# Editing an antibody Fv against an HPt domain-containing protein

The target is an HPt domain-containing protein from Alphaproteobacteria.

Target sequence: MANPNSAQSYEEMIAQAEAAVASLRGAYRQQLTEDVAALVDIWAKLEPEAPDATLDEVHSLAHNVKGQGGSFGYDLVTSIGASLCDYLRSGHRVSARELDIVHAHLKLLKLVSDNDVSGTGGEMGERIVEKLRALTS

Starting Fv, numbered sequentially along each chain: VH: QVQLVQSGAEVKKPGASVKVSCKASGYTFFPLPINWVRQAPGQGLEWIGWISMLAGITKYNEKFKGRVTMTRDTSISTAYMELSRLRSDDTAVYYCATIRETLSDALAYWGQGTLVTVSS VL: DIQMTQSPSSLSASVGDRVTITCKASQNINNYLAWFQQKPGKAPKALIYSASSLQSGVPSRFSGSGSGTDFTLTISSLQPEDFATYYCQQYRFSEYTFGQGTKLEIK

Folding the sequences together gives this model.
Amino acid sequence: MANPNSAQSYEEMIAQAEAAVASLRGAYRQQLTEDVAALVDIWAKLEPEAPDATLDEVHSLAHNVKGQGGSFGYDLVTSIGASLCDYLRSGHRVSARELDIVHAHLKLLKLVSDNDVSGTGGEMGERIVEKLRALTS
Amino acid sequence: QVQLVQSGAEVKKPGASVKVSCKASGYTFFPLPINWVRQAPGQGLEWIGWISMLAGITKYNEKFKGRVTMTRDTSISTAYMELSRLRSDDTAVYYCATIRETLSDALAYWGQGTLVTVSS
Amino acid sequence: DIQMTQSPSSLSASVGDRVTITCKASQNINNYLAWFQQKPGKAPKALIYSASSLQSGVPSRFSGSGSGTDFTLTISSLQPEDFATYYCQQYRFSEYTFGQGTKLEIK
Repeated sequence: MANPNSAQSYEEMIAQAEAAVASLRGAYRQQLTEDVAALVDIWAKLEPEAPDATLDEVHSLAHNVKGQGGSFGYDLVTSIGASLCDYLRSGHRVSARELDIVHAHLKLLKLVSDNDVSGTGGEMGERIVEKLRALTS
Repeated sequence: QVQLVQSGAEVKKPGASVKVSCKASGYTFFPLPINWVRQAPGQGLEWIGWISMLAGITKYNEKFKGRVTMTRDTSISTAYMELSRLRSDDTAVYYCATIRETLSDALAYWGQGTLVTVSS
Repeated sequence: DIQMTQSPSSLSASVGDRVTITCKASQNINNYLAWFQQKPGKAPKALIYSASSLQSGVPSRFSGSGSGTDFTLTISSLQPEDFATYYCQQYRFSEYTFGQGTKLEIK
């Protein structure tokens, strides 16, 4: 337990807080990488004749992506995950167009995850969100 | 506006294969899925299958499974349909067709057609 | 497997006539129904989508109605350029199905 009135104690408390934040961010990045890898693997096994189980699994993992990204300042990841969740939440007639829209979301999640894009992604992130909105309307 | 341009007419012998191309233009974000439909002389329209252009996922009419392969090259916005082990009743005009970018999966845009003639 | 049955198979009519063509689905397709016009040697041309929505550039004398399993294409005042073969098509499911066609001929 650090004594906040000591210069050396105060430095130890700051270092511990910085280490804790770095550890939590590292754990989130690892989880995001694992979730995106799982999404890619599940998607590669899609059978167009019986897609529902695959789409349900994709939906479940997308919820994890949506729910966790905001806590660690990954607003763009959260926005893509939310767009995908919204797109999948109603029961679907499976069409070639719908499959490509899901595919586009997964490609974007992999892109932002592989490049560790945090925050909103700036102008590029805004264009991505805008295009996803247009695709899903 | 979406446009589809197909490869030219083909004459084949029974047992051969044919590969028809369909180049798409005029879409905005990514290529729209391509459907293949054929029409034998004096007959109606028969759906063969579709390919999703981004994911490359295919679905075929059961009648053609085992003989049809659909592929695409996204770098040139082109879909391909290959039909193998041709027989005389495969003589038809082969169309590619695609959907509107919004609102509907109805086949709104059609290529000019490719005549494939199978004769000995 | 969805089957689409058109009636009649052929029809003779005069310029100015009101023409009705029907299409029946073997099971419920909601409003996922399109109509096409095809002239000899030409690709099909989309007329109607979503059972009743007119494709851009199609004359207002064409109209579509129906839902579920029973659908109708109507031409309110037949013009010389309307003599063609007409097809319905379902797109509710991942496989597409066309009706057998209705040939509209000049009387």

All structures and binding outcomes here are predictions, with no affinity measurements behind them.

## VH Phe30 to Tyr and VH Asp105 to Gln

This mutant underperforms the starting sequence in silico by a wide margin. In the parent, Phe30 in CDR-H1 lies against target Asp100 and Leu135, while Asp105 in CDR-H3 forms a salt bridge with target Arg93 and a hydrogen bond with Ser95. The mutant cannot be placed reliably on the target, so either the added hydroxyl or the lost charge could be responsible.

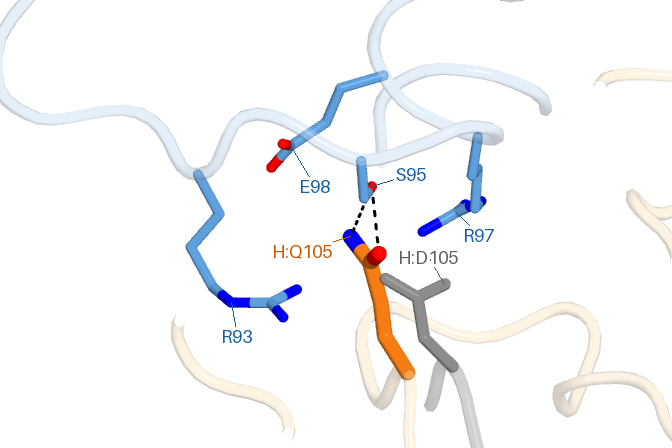
VH Asp105 to Gln near target Arg93, Ser95, Arg97 and Glu98, with the old side chain gray, the new one orange and target residues blue. Throughout, dashed lines are the polar contacts of just the one model drawn; some don't hold up in repeat predictions, and the text doesn't count them.

## VH Phe30 to Met and VL Arg92 to Gln

The pair comes out ahead in the prediction and becomes the parent sequence. Met30 keeps the old contacts and also reaches target Ile101, perhaps because a flexible side chain fits better than a ring. In CDR-L3, Arg92 only grazes target Arg93, whereas neutral Gln packs against it without charge repulsion. The backbone of VL Tyr91 also gains a hydrogen bond to that arginine. Either edit may contribute.

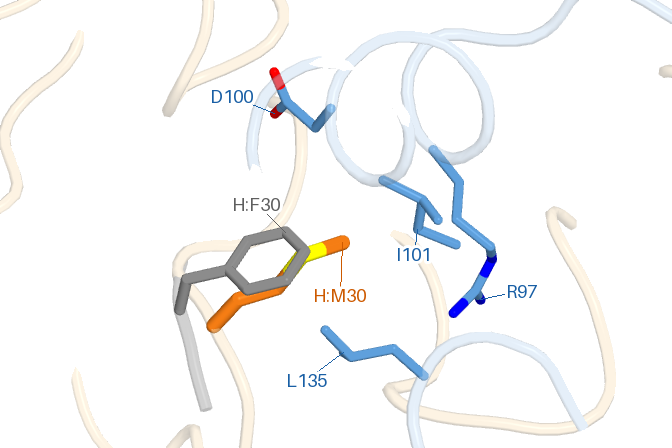
VH Phe30 to Met beside target Arg97, Asp100, Ile101 and Leu135.

## VH Arg100 to Glu and VL Gln92 to Glu

The prediction is essentially unchanged, and the parent sequence stays. Glu92 makes a salt bridge with target Arg93. However, CDR-H3 loses its backbone hydrogen bonds from positions 100 and 104 to target Arg97, along with a salt bridge from Asp105 to the same residue. The gain and losses may cancel.

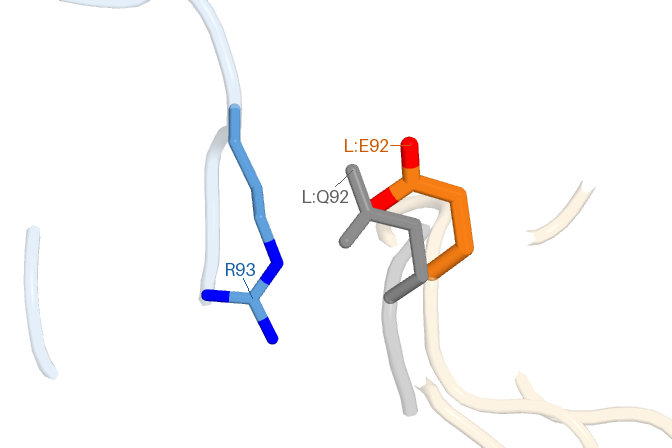
VL Gln92 to Glu beside target Arg93.

## VH Trp50 to Val and VL Tyr32 to Glu

A much weaker binder is expected, and no dependable binding geometry emerges. In the parent, Trp50 in CDR-H2 covers target Ala96 and Leu99, and Tyr32 in CDR-L1 rests against target Arg93. Removing both aromatic rings probably costs too much packing, even though Glu complements arginine in charge.

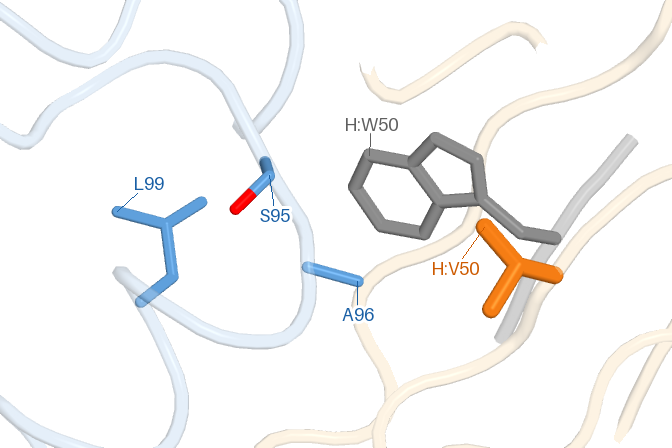
VH Trp50 to Val near target Ser95, Ala96 and Leu99.

## VH Phe29 to Glu and VH Leu103 to Gly

This mutant outperforms the parent in silico, and both edits are carried forward. Phe29 in CDR-H1 packs against target Ala134. Glu29 instead engages Lys131, on a target helix, through a salt bridge and a backbone hydrogen bond. Neither Leu nor Gly at 103 in CDR-H3 holds a lasting contact. The charge pair is the visible explanation, though Gly might help the loop's shape.

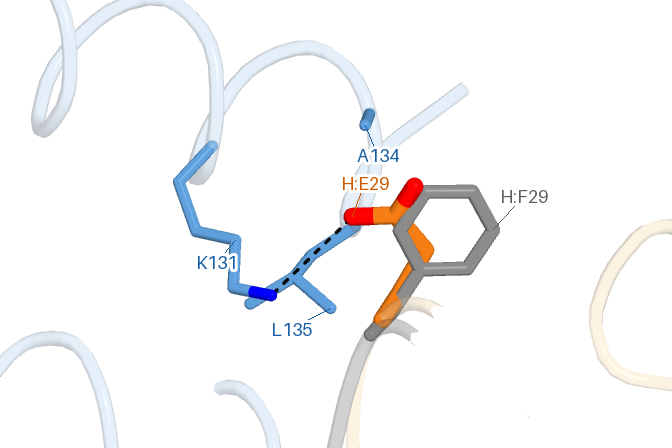
VH Phe29 to Glu near target Lys131, Ala134 and Leu135.

## VH Ser104 to Phe and VH Asp105 to Glu

Here the prediction is about level with the parent sequence, which is retained. Phe104 loses the backbone hydrogen bond that Ser makes to target Arg97. Glu105 keeps the salt bridge to target Arg93 and the hydrogen bond to Ser95, but gives up Arg97, against which VH Pro33 now packs. A longer acid seems tolerable at 105.

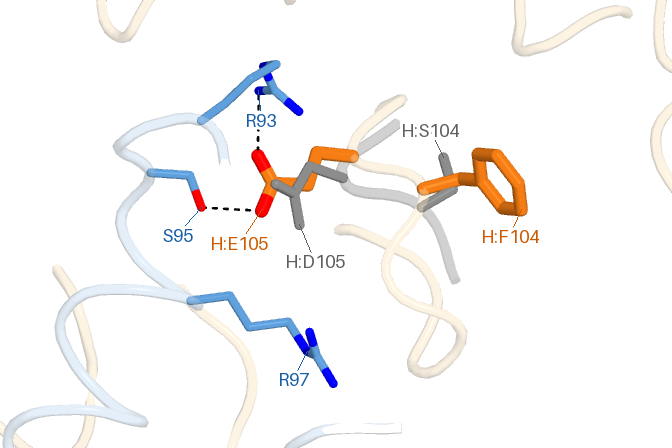
VH Asp105 to Glu and Ser104 to Phe near target Arg93, Ser95 and Arg97.

## VH Pro33 to Thr and VH Gly103 to Ser

These edits come out far behind in the prediction, leaving the binder's position uncertain. In the parent, Pro33 in CDR-H1 sits against target Ala96, while Gly103 has no stable contact. Proline restricts the backbone and glycine frees it, so either replacement could reshape a loop.

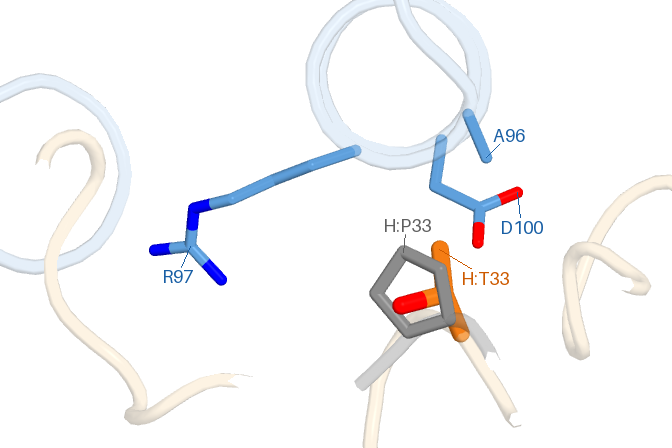
VH Pro33 to Thr near target Ala96, Arg97 and Asp100.

## VH Ser104 to Asn and VL Ser94 to Gly

This mutant is expected to be a stronger binder and becomes the parent sequence. In CDR-L3, Ser94 brushes target Val94, and Gly lightly touches Ser95 as well. VH Pro33 gains packing against target Arg97, but that arginine loses its bonds to VH positions 100, 104 and 105. VL Gln92 also leaves target Arg93, and VL Glu95 approaches the like-charged target Glu49. These contacts do not explain the gain.

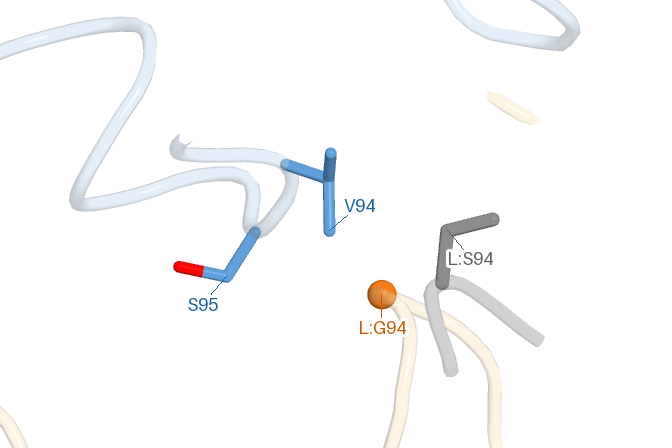
VL Ser94 to Gly beside target Val94 and Ser95.

## VH Leu54 to Arg and VL Phe93 to Trp

In silico, the mutant underperforms badly. Arg54 in CDR-H2 keeps Leu's backbone hydrogen bond and packing with target Asp100 and extends to His103 and Ala104. Trp93 in CDR-L3 skims target His92 and Val94, where Phe has no persistent contact. VH Pro33 loses target Arg97, although CDR-H3 regains backbone bonds to it. The broader contact leaves the loss unexplained.

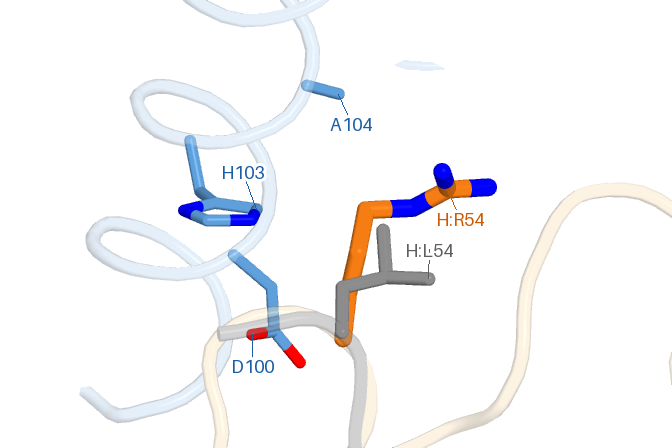
VH Leu54 to Arg near target Asp100, His103 and Ala104.

## VH Ser52 to Arg and VH Glu101 to Tyr

The prediction puts this pair far behind, with no trustworthy placement. The parent's Ser52 in CDR-H2 tucks against target Ala96 and hydrogen-bonds to Asp100, while Glu101 in CDR-H3 binds target Arg97 through a backbone hydrogen bond. Arg could complement Asp100 but is probably too large for this spot. Tyr may add its own cost.

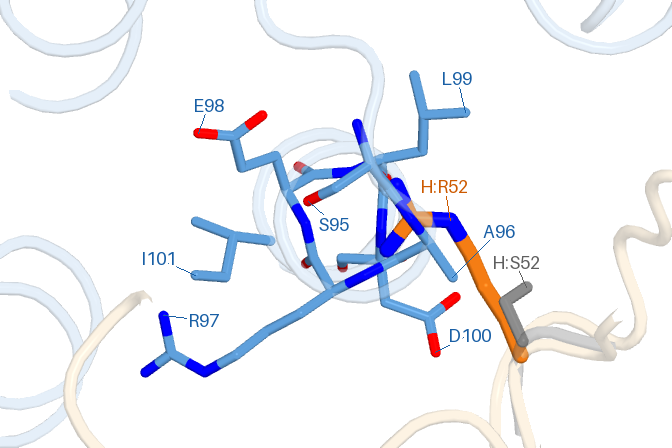
VH Ser52 to Arg, laid onto the parent's pose, against target Ser95 through Ile101.

## VH Pro31 to Gly and VH Pro33 to Ile

Predicted binding is much weaker. Position 31 in CDR-H1 only grazes target Asp100 with either residue, and Ile33 keeps target Ala96 but loses Arg97. Nearby, VH Ser52 loses its packing on target Ala96 and VH Met53 its backbone bond to Asp100. Removing both prolines may loosen CDR-H1 and disturb its neighbor.

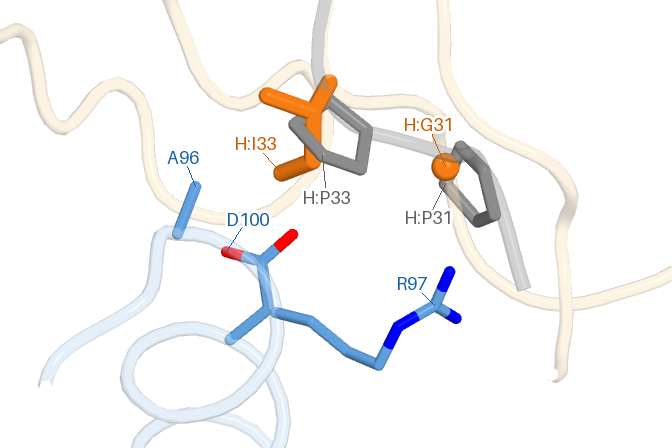
VH Pro33 to Ile and Pro31 to Gly near target Ala96, Arg97 and Asp100.

## VH Pro31 to Arg and VH Gly103 to Tyr

This mutant also falls far behind in the prediction. Arg31, like Pro, makes only glancing contact with target Asp100 and forms no salt bridge. Tyr103 trades Gly's faint contact with target Arg97 for an equally faint one with Ser137. Such small changes explain little, so loop conformation may matter more.

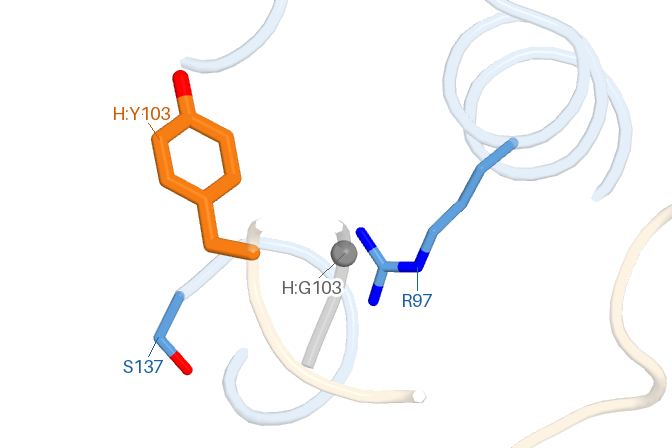
VH Gly103 to Tyr with target Arg97 and Ser137.

## VH Leu54 to Asn and VH Ala55 to Gln

The mutant underperforms the parent sequence in silico. In CDR-H2, Ala55 makes a backbone hydrogen bond to target Asp100 and packs against His103. Gln55 keeps that packing and hydrogen-bonds to target Trp43, Asp100 and the Leu99 backbone. Yet the backbone bonds from VH positions 53, 54 and 55 to Asp100 disappear, and Asn54 hardly reaches it. The new side-chain bonds apparently cannot compensate.

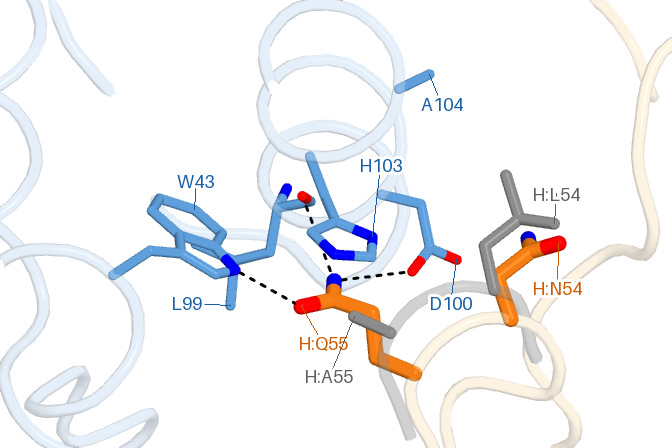
VH Ala55 to Gln and Leu54 to Asn near target Trp43, Leu99, Asp100 and His103.

## VH Pro33 to Leu and VH Leu54 to Val

A far weaker binder is predicted, with no settled pose. The edits change both the proline that meets target Ala96 and Arg97 and the leucine that lies over Asp100. Both replacements are hydrophobic, which suggests that shape and backbone geometry count at one or both sites.

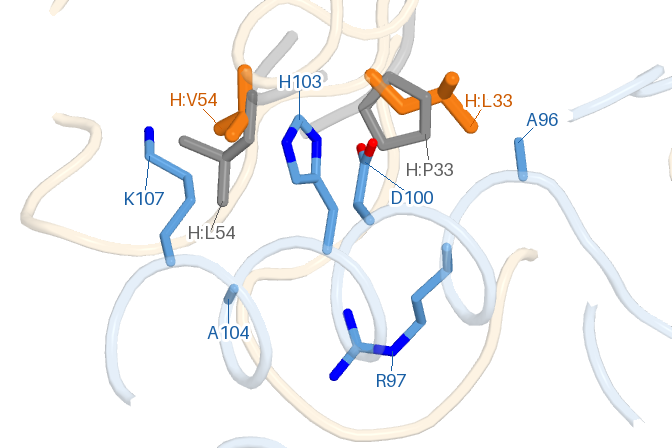
VH Leu54 to Val and Pro33 to Leu near target Ala96, Arg97, Asp100 and His103.

## VH Glu29 to Asp and VH Ala55 to Asn

This pair underperforms by a large margin in silico. Asp29 keeps the charge but appears too short to hold target Lys131, losing both the salt bridge and the backbone bond. Asn55 hydrogen-bonds to target Asp100 and His103, but the backbone bonds from VH positions 53 and 55 to Asp100 are lost.

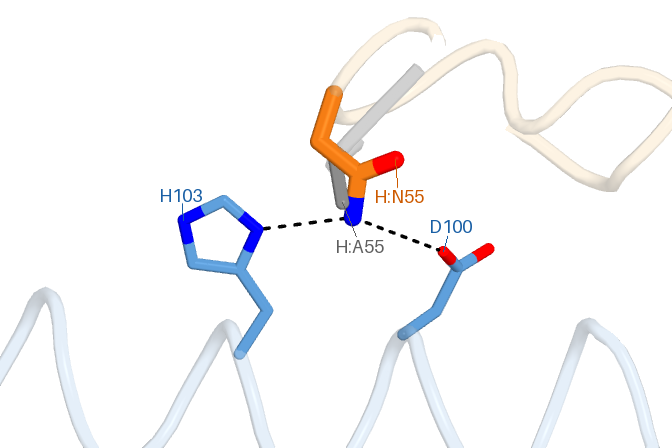
VH Ala55 to Asn beside target Asp100 and His103.

## VH Thr28 to Leu and VH Ala55 to Leu

The mutant comes out far behind in the prediction. Leu28 in CDR-H1 drops Thr's light contact with target Lys131, and neighboring Glu29 loses its salt bridge. Leu55 packs against target Leu99 and His103 but, like Gln and Asn, forfeits the backbone bond to Asp100. A larger side chain here may push the loop out of register.

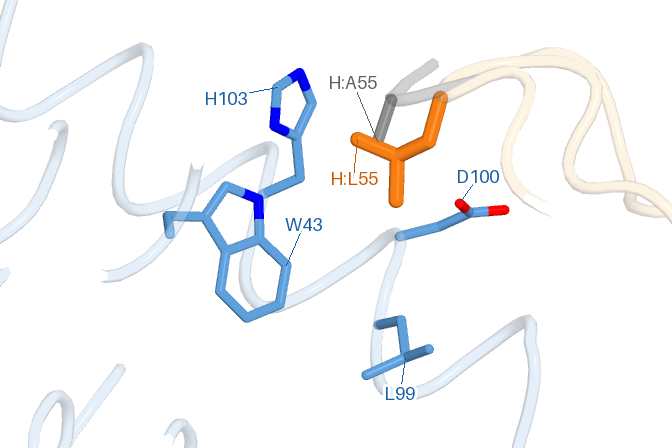
VH Ala55 to Leu near target Trp43, Leu99, Asp100 and His103.

## The resulting design

The best design carries VH Glu29, Met30, Gly103 and Asn104 with VL Gln92 and Gly94. It is expected to be a much stronger binder than the start, and its interface is modelled with confidence.

Final sequence: VH: QVQLVQSGAEVKKPGASVKVSCKASGYTEMPLPINWVRQAPGQGLEWIGWISMLAGITKYNEKFKGRVTMTRDTSISTAYMELSRLRSDDTAVYYCATIRETGNDALAYWGQGTLVTVSS VL: DIQMTQSPSSLSASVGDRVTITCKASQNINNYLAWFQQKPGKAPKALIYSASSLQSGVPSRFSGSGSGTDFTLTISSLQPEDFATYYCQQYQFGEYTFGQGTKLEIK

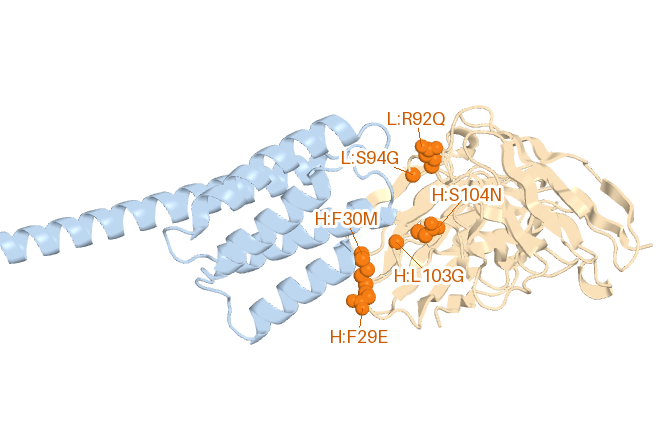
The final complex, with the target pale blue, the binder pale orange and side chains that differ from the start as orange spheres.

## What this target wants from a binder

The predictions favor a binder centered on the target helix carrying Ala96, Arg97 and Asp100. VH Ser52 and the backbone of VH 53 to 55 hydrogen-bond to Asp100, an arrangement best served by small residues at 52 and 55 and Leu at 54. VH Pro33 and Trp50 cover target Ala96, VH Ile99 and Glu101 meet Arg97, and VH Ile57 provides hydrophobic packing against Trp43, Leu46, Pro48 and Leu99.

Around this core, the favored designs have flexible, hydrophobic Met at VH 30 for target Ile101 and Leu135, and an acid at VH 29 long enough to reach Lys131. They keep an acid at VH 105 near target Ser95 and avoid a positive charge at VL 92. VH Lys59 and Lys65 face target Glu49.

Because every mutant pairs two edits, these preferences are inferences. The predictions argue against replacing the CDR-H1 prolines or VH Gly103, shrinking VH Trp50, enlarging VH Ser52 or Ala55, and trading backbone hydrogen bonds to target Asp100 for extra side-chain contacts.